The target is a bacterial maltose O-acetyltransferase, with this sequence: MGATQVYGTGNIRFGGDALLYPGVYLETEGDGEIVLGKGVVLSSGVHIVARSRIVLGDGCMVGEYASLRDANHTRESGITLRDSPHVARPIVLGREVWIGRGVAVLSGVTLGDHATVGANAVVTRDVAAGETVGGVPAKPLQTR

The starting design is a 64-residue minibinder: MVEIKNPAGIIIRIVLDDGPIEKDVVVPDEQGKDKDLLVTKAPNSKKVTAEYDGKPIEAKEVPQ

Folding the sequences together gives this model.
């Protein structure tokens, strides 16, 4: 059974009420920070791992097994991947963002207020406020 | 599930299963200062223990 675990430096802040399902994993490394606005829901198995900064605005809902990780190892000559340094770029979700189950949000991405991300998408670029995206890589969907 | 309400009225709700819980997070107090909230549960137990600002705090069992 997956454990609900939090690791890190005490830089995981809740700005208000929150609802956490089993298996939610929150971790900060170094000076990394996770900031969760009020009214956020983190569904089962959600992973949020920050080396710089990951922010979820008020009212965000994050579907089961979604992943928000703001850092990657670099690929450098003469160094194994394991030993290479990380590059981290913040992830920012605005207010009332809806992340479908199984979504991966990559480092450096901003999702505007009320953005929606379809299930199992991989979000590689910013998403405008109110926009719905899906797929791998995620692209705007027609939402009429 | 359990509700843990800090002195500022902020409620953290955690849905339980048989797995363990270890959550060490910060939740602001009435003055907006970050204070530690530590929540633990052993595997295969329904007993949730919570500490806020280093002092025991109730983890109230409520219906889901």
């Amino acid at each position: 059974m997956g454990a609900t675990q939090v690791y890190g430096t005490g830089n995981i802040r809740f700005g208000g009420d929150a609802l956490l399902y089993p298996g939610v994993y929150l971790e900060t490394e170094g000076d990394g920070e996770i900031v969760l606005g009020k009214g956020v829901v983190l569904s089962s198995g959600v992973h949020i791992v920050a080396r710089s900064r990951i922010v979820l605005g008020d009212g965000c809902m994050v579907g089961e097994y979604a992943s928000l990780r703001d850092a990657n190892h670099t690929r450098e000559s003469g160094i194994t991947l394991r030993d290479s340094p990380h590059v981290a770029r913040p992830i920012v979700l605005g207010r009332e963002v809806w992340i479908g189950r199984g979504v991966a949000v990559l480092s450096g991405v901003t999702l505007g207020d009320h953005a929606t991300v379809g299930a199992n998408a991989v979000v590689t670029r910013d998403v405008a406020a109110g926009e719905t995206v899906g797929g791998v890589p995620a692209k705007p969907l027609q939402t009429r | 599930m359990v509700e843990i309400k800090n002195p500022a009225g902020i409620i953290i709700r955690i849905v339980l299963d048989d797995g363990p819980i270890e959550k060490d997070v910060v939740v602001p107090d009435e003055q907006g200062k970050d204070k530690d909230l530590l929540v633990t549960k052993a595997p295969n137990s329904k007993k949730v223990t919570a500490e806020y600002d280093g002092k025991p705090i109730e983890a109230k069992e409520v219906p889901q």

The site is a set of strands and loops near the beginning of the target chain, and the binder meets it backbone to backbone. Binder I11 and R13, in the second strand, and V15, just beyond it, form hydrogen bonds along the target stretch from D17 to L20. In the third strand, binder V26 pairs with target I12 and F14. Hydrophobic binder side chains gather around target F14, and salt bridges join binder R13 to target D17 and binder D34 to target R13.

All the structures and effects described here are predictions from a model, and none has been checked by experiment. Each step makes one mutation in the working design, the best design so far, and the mutation is carried forward only if it improves on that design.

Q: Binder V25, in the third strand, rests against target I12 and F14. What does V25M do?

A: Predicted affinity falls steeply, and the model cannot place the binder on the target with confidence. Methionine is still hydrophobic, so the trouble probably lies in fitting a longer side chain where a compact one sat.

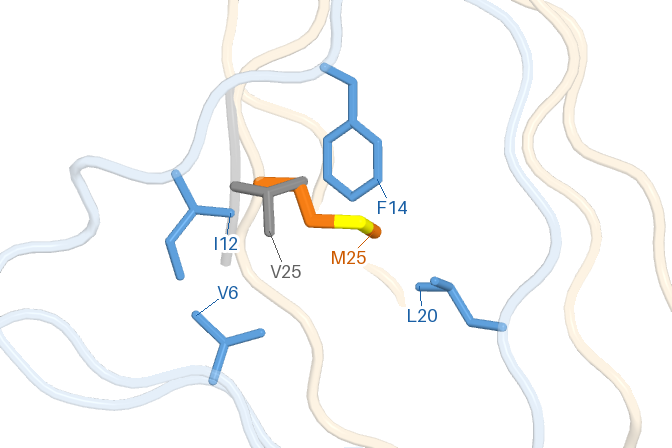
Binder V25M is shown with the old side chain in gray, the new one in orange, and target V6, I12, F14 and L20 in blue. In every panel, a dashed line is a polar contact in that particular model; the text goes by what most predictions agree on, which may be fewer bonds.

Q: Earlier in that strand, binder E22 only grazes target Q5. What follows from shortening it with E22D?

A: Predicted affinity is essentially unchanged, so the working design keeps E22. Aspartate makes no lasting contact with the target. The charge is preserved, and the glancing touch it gives up was probably worth little.

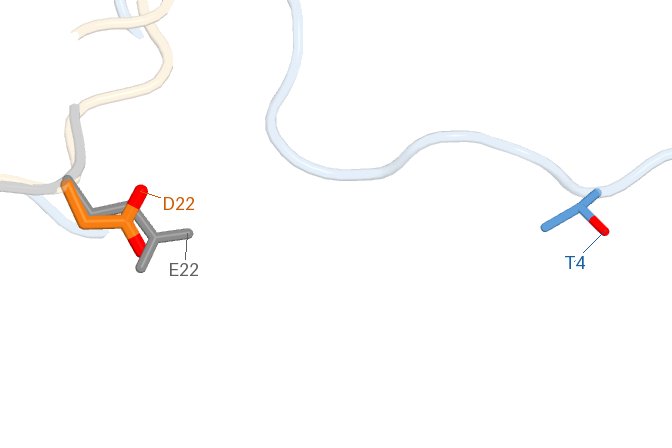
Binder E22D appears beside target T4.

Q: Binder D17 lies in the loop between the second and third strands, against target P22. How does D17F fare?

A: It is strongly disfavored by the calculation, and no reliable complex emerges. Aromatic rings often stack well on proline, but this loop may need a small polar residue to hold its shape or to face the solvent.

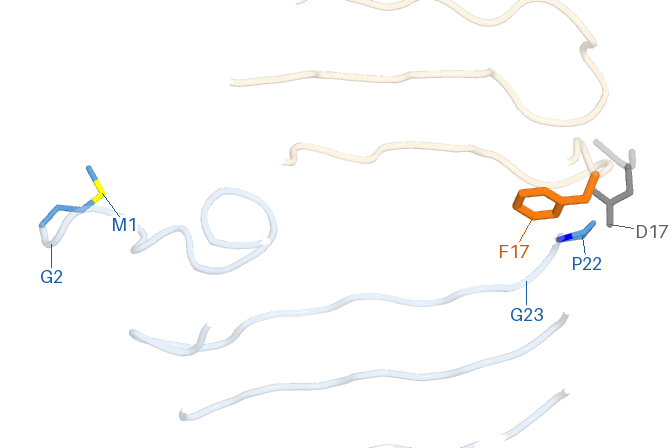
Binder D17F is drawn with target M1, G2, P22 and G23.

Q: In the same loop, binder V15 pairs its backbone with target L20 and lays its side chain on target Y21 and P22. What happens with V15A?

A: The variant is expected to be a much weaker binder, and its position on the target becomes uncertain. Alanine has the same backbone groups, which suggests that valine's side-chain packing helps hold the pairing in place.

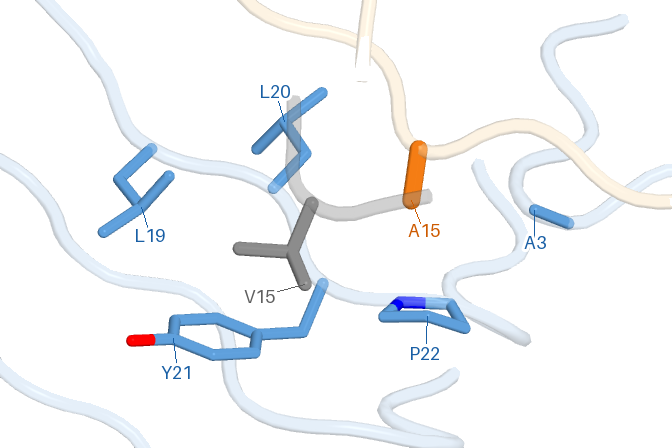
Binder V15A is seen among target A3, L19, L20, Y21 and P22.

Q: Binder P20, just before the third strand, has no persistent contact with the target. Does P20A make a difference?

A: The predicted effect is large and negative, with no dependable binding arrangement. The starting contacts do not explain this. Proline restricts the backbone, so it may set the loop's path into the strand.

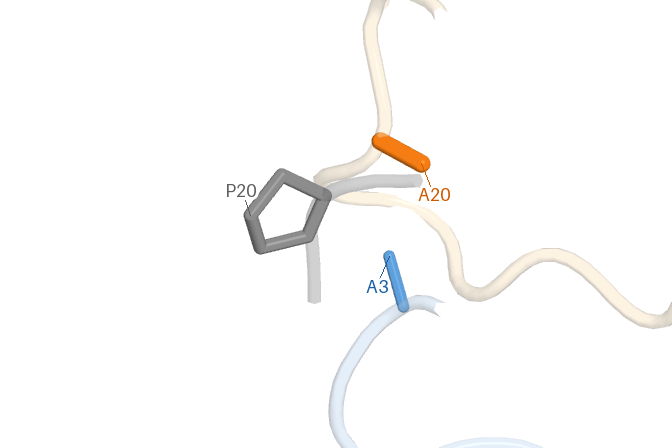
Binder P20A is shown near target A3.

Q: This step returns to binder V15 and its contacts with target L20, Y21 and P22. What does the larger side chain of V15L bring?

A: The result is a far poorer predicted binder that the model cannot dock convincingly. Leucine is longer and branches farther from the backbone. Together with the alanine result, this suggests that valine's particular size and shape matter.

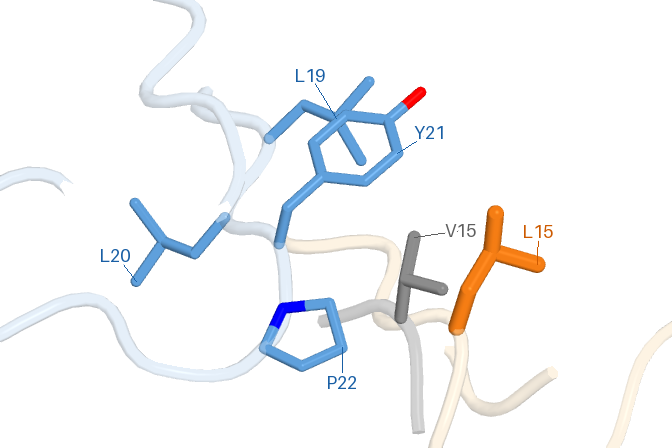
Binder V15L, overlaid on the working design's pose, appears with target L19, L20, Y21 and P22.

Q: Binder R13 forms a salt bridge with target D17, lies across target L19, and pairs its backbone with target A18 and L20. What is the effect of R13H?

A: Predicted affinity falls sharply, leaving no trustworthy picture of the complex. Histidine is shorter and mostly uncharged at neutral pH, so it probably replaces neither arginine's charged tip nor its long packing surface.

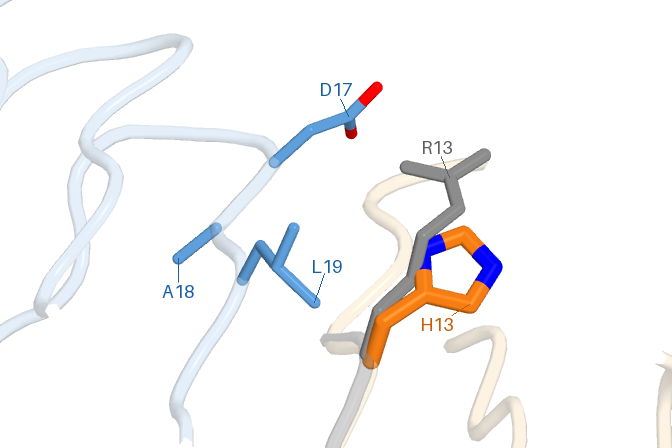
Binder R13H is drawn beside target D17, A18 and L19.

Q: Next door in the second strand, binder I12 presses against target F14. How does I12F change things?

A: The calculation heavily disfavors it and does not settle on a bound position. Two aromatic rings can pack well, but binder V25 and V27 also touch target F14, and there may be room only for something shaped like isoleucine.

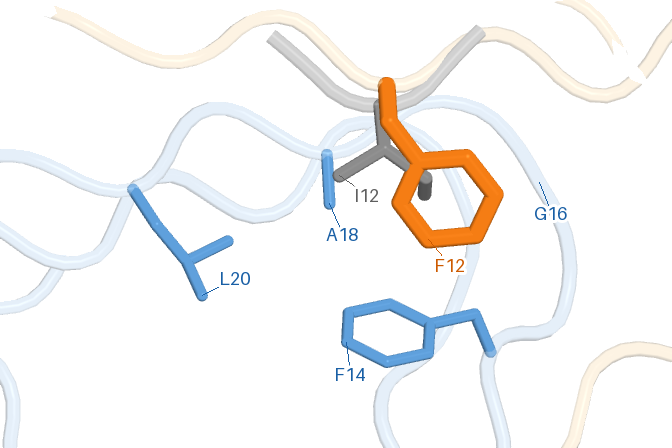
Binder I12F is shown with target F14, G16, A18 and L20.

Q: Binder E22 has only its faint contact with target Q5. What if E22I makes it hydrophobic?

A: This is expected to be a far weaker binder, and its placement is unreliable. So slight a contact cannot account for the loss. Since aspartate is tolerated, the position may need a negative charge, or at least a polar side chain.

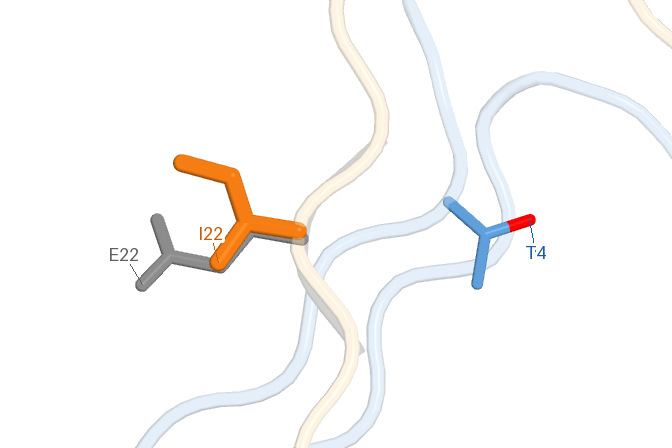
Binder E22I is pictured near target T4.

Q: Binder L16, in the loop, just brushes target P22. What comes of swapping it for its isomer with L16I?

A: Predicted affinity falls, plainly but less than in the earlier losses. Isoleucine brushes target P22 just as lightly, so the contacts offer no explanation. Branching next to the backbone may suit this loop less well.

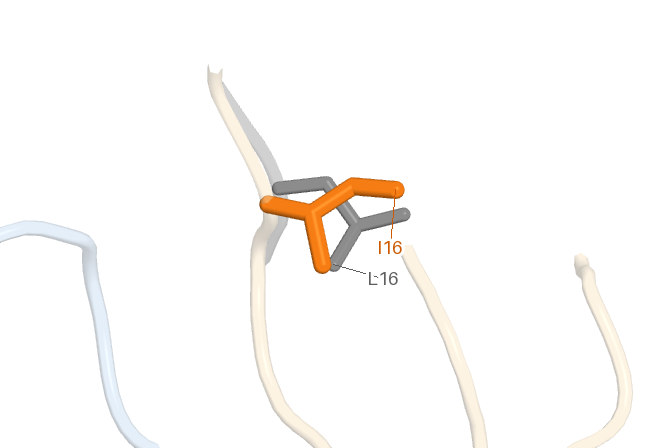
Binder L16I is shown with no target residue close enough to draw.

Q: Binder P20 still has no steady partner on the target. How does a bigger hydrophobic residue, P20L, do there?

A: It makes a much poorer predicted binder, without a well-defined complex. Alanine and leucine differ in size yet give the same outcome, which points to proline's hold on the backbone as the likely requirement.

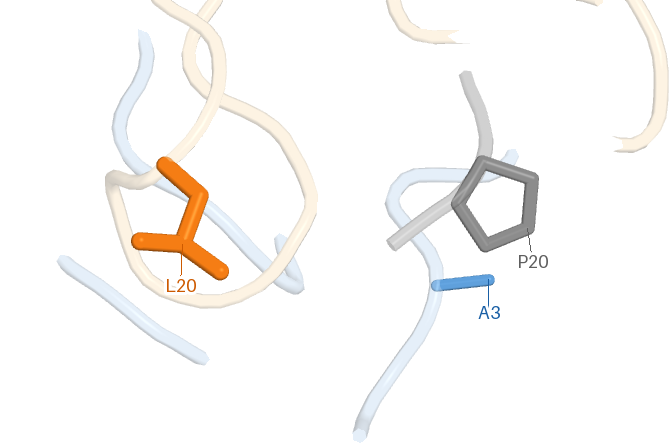
Binder P20L, overlaid on the working design's pose, is drawn with target A3.

Q: I12V trims one carbon from the binder isoleucine that meets target F14. What does the calculation make of that?

A: The mutation is strongly disfavored, and the binding arrangement becomes doubtful. Valine suits strands well, so lost reach toward target F14 is the likelier cause. With phenylalanine also disfavored, the fit here appears to be tight.

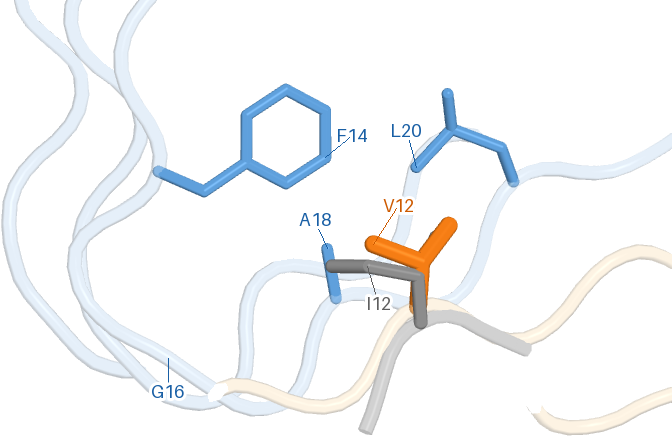
Binder I12V appears with target F14, G16, A18 and L20.

Q: Binder V26 pairs its backbone with target I12 and F14 while its side chain touches target R13. What does V26L do?

A: Predicted affinity rises, and V26L enters the working design. Leucine keeps the backbone hydrogen bonds and the contact with target R13, and it also reaches target G10. Glycine has no side chain, so its backbone is open to a neighbor, and covering that surface probably supplies the gain.

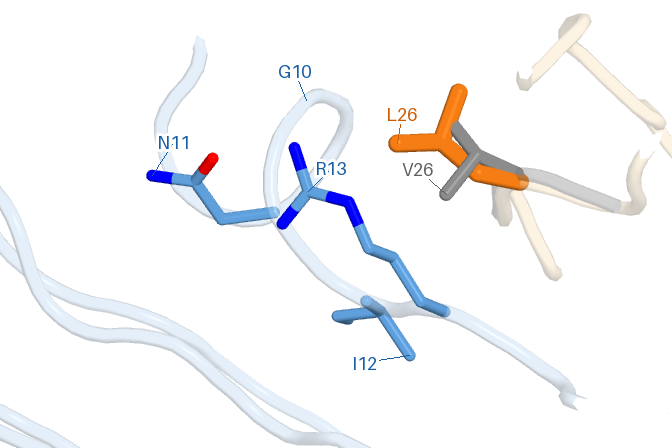
Binder V26L is shown beside target G10, N11, I12 and R13.

Q: With L26 in place, binder V15 is still the residue that meets target L20, Y21 and P22. What about V15W?

A: The predicted effect is strongly negative, and the model finds no convincing way to seat the binder. Tryptophan is probably too bulky to let the backbones pair. Smaller, longer and aromatic replacements have now all fallen well short of valine.

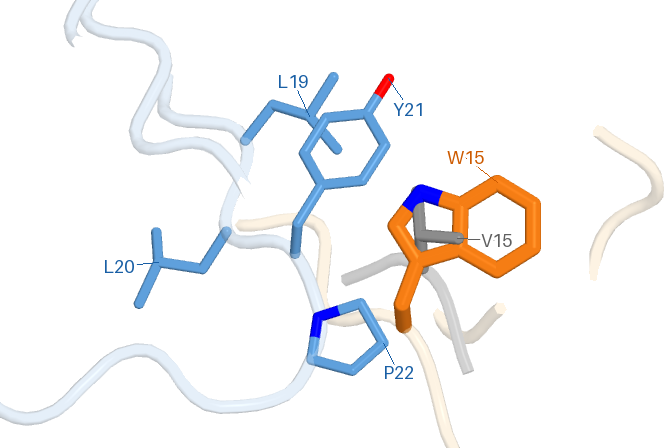
Binder V15W is drawn with target L19, L20, Y21 and P22.

Q: Binder V27, in the third strand, is another neighbor of target F14. How does V27F fare?

A: Predicted affinity falls a long way. The new ring does touch target F14, but binder I12 leaves that residue for target L20, and binder R13 loses its salt bridge to target D17. The added bulk seems to displace the second strand, showing how a mutation can keep its own contact while costing others.

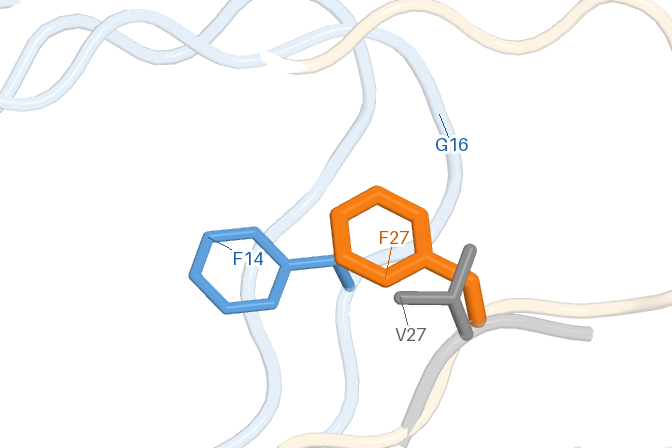
Binder V27F is seen next to target F14 and G16.

Q: Binder K23, in the third strand, leans on target L20 and forms a hydrogen bond to the backbone of target V24. What happens with K23L?

A: The variant is expected to be a much stronger binder, and K23L joins V26L in the working design. Leucine gives up the hydrogen bond but contacts both target V6 and L20. Nearby, binder P20 now meets target A3, and binder E22 pairs its backbone with target V6. A nonpolar side chain probably suits this hydrophobic patch better than a charged one, letting the beginning of the strand settle against the target.

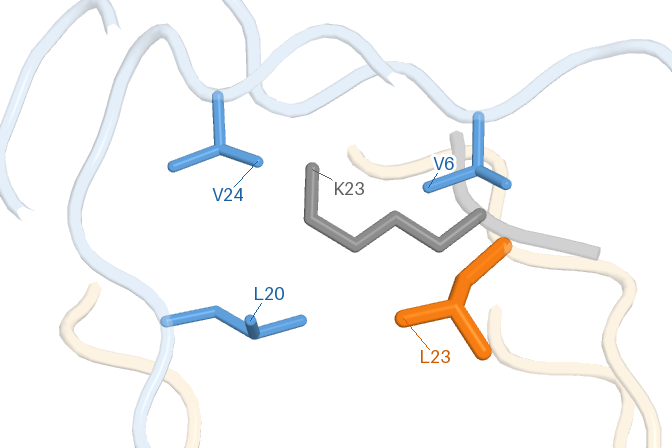
Binder K23L is shown among target V6, L20 and V24.

Q: In this working design, binder V25 still rests on target I12 and F14. What does V25P change?

A: The predicted effect is about neutral, so valine stays. Proline touches the same target residues, although binder D34 no longer packs against target R13. Proline often disrupts strands, but here its compact, nonpolar ring seems an adequate substitute for valine.

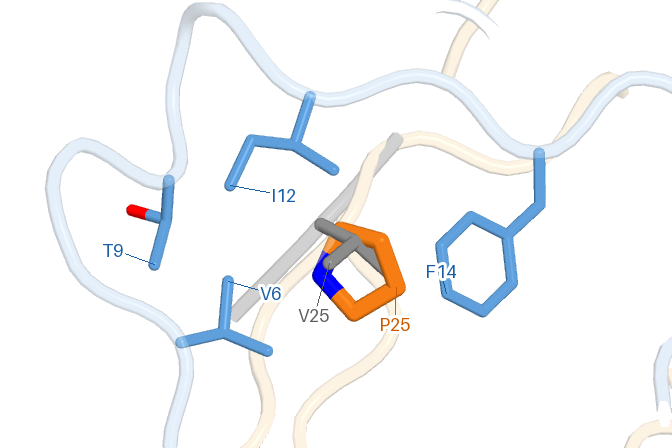
Binder V25P appears with target V6, T9, I12 and F14.

Q: Binder R13 bridges to target D17, covers target L19, and pairs with target A18 and L20. What follows when R13A cuts its side chain back to a methyl group?

A: It is a far poorer predicted binder, with no secure placement even though both new leucines are present. As with histidine, the likely cause is the loss of arginine's charge and length, whose contributions these mutations do not separate.

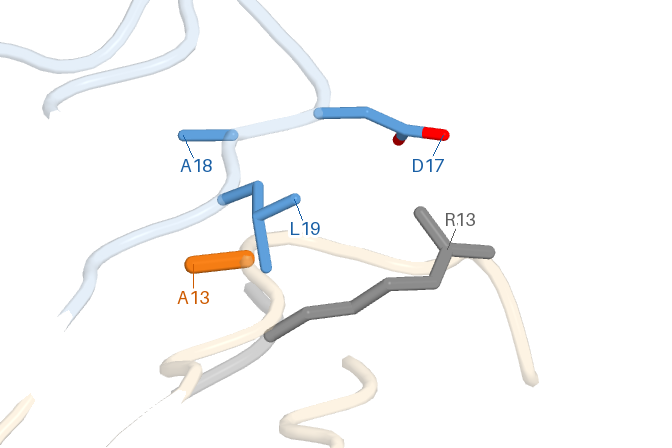
Binder R13A, overlaid on the working design's pose, is shown with target D17, A18 and L19.

Q: V25W puts a large aromatic residue where binder valine meets target I12 and F14. What is the result?

A: The calculation disfavors it by a wide margin. Tryptophan keeps both contacts and adds target L20 and L26, but binder R13 loses its salt bridge to target D17 and its packing on target L19. The ring may wedge the interface apart. This fits the methionine and proline results, as only compact side chains have been tolerated here.

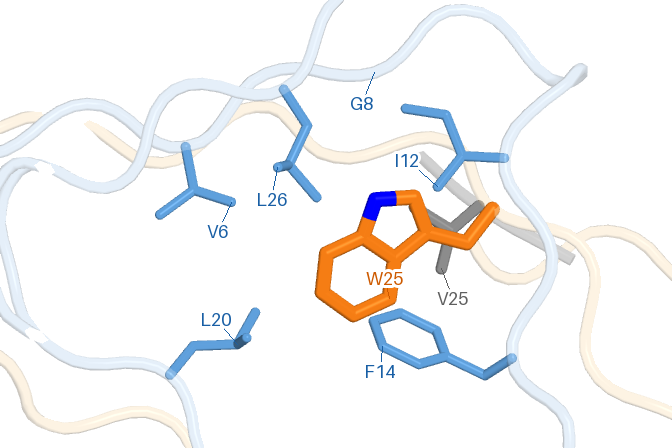
Binder V25W is drawn among target V6, G8, I12, F14, L20 and L26.

The best design overall carries K23L and V26L and is expected to be a much stronger binder than the starting design. Its sequence is: MVEIKNPAGIIIRIVLDDGPIELDVLVPDEQGKDKDLLVTKAPNSKKVTAEYDGKPIEAKEVPQ

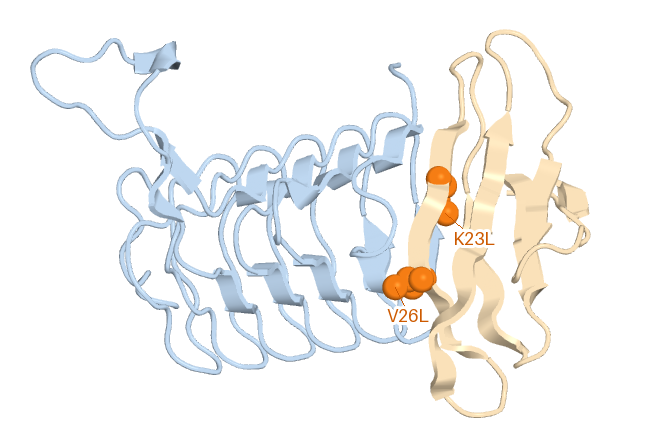
The whole final complex is shown with the target in pale blue, the binder in pale orange, and the side chains changed by K23L and V26L as orange spheres.

Against this target, the predictions favor a binder that pairs with exposed backbone and supports that pairing with closely fitted side chains. In the confidently modelled final complex, binder I11, R13 and V15 pair with target A18 and L20, binder L26 with target I12 and F14, and binder P20 and E22 with target T4 and V6.

The favored binder side chains are leucine at 23, for the hydrophobic patch of target V6 and L20, and leucine at 26, long enough to touch target G10 and R13. Binder position 12 prefers isoleucine against target F14, position 15 valine against target Y21 and P22, and position 25 a compact nonpolar residue, either valine or proline. Charge has its place too: binder R13 matches target D17, and binder D34, which was never varied, keeps its salt bridge to target R13.

The predictions argue against extra bulk around target F14, where large rings at binder 25 or 27 cost the salt bridge made by binder R13, and against shortening binder I12, R13 or V15. They also favor leaving binder L16, D17 and P20 alone and keeping an acidic residue at 22, since a residue with little target contact is not necessarily free to change.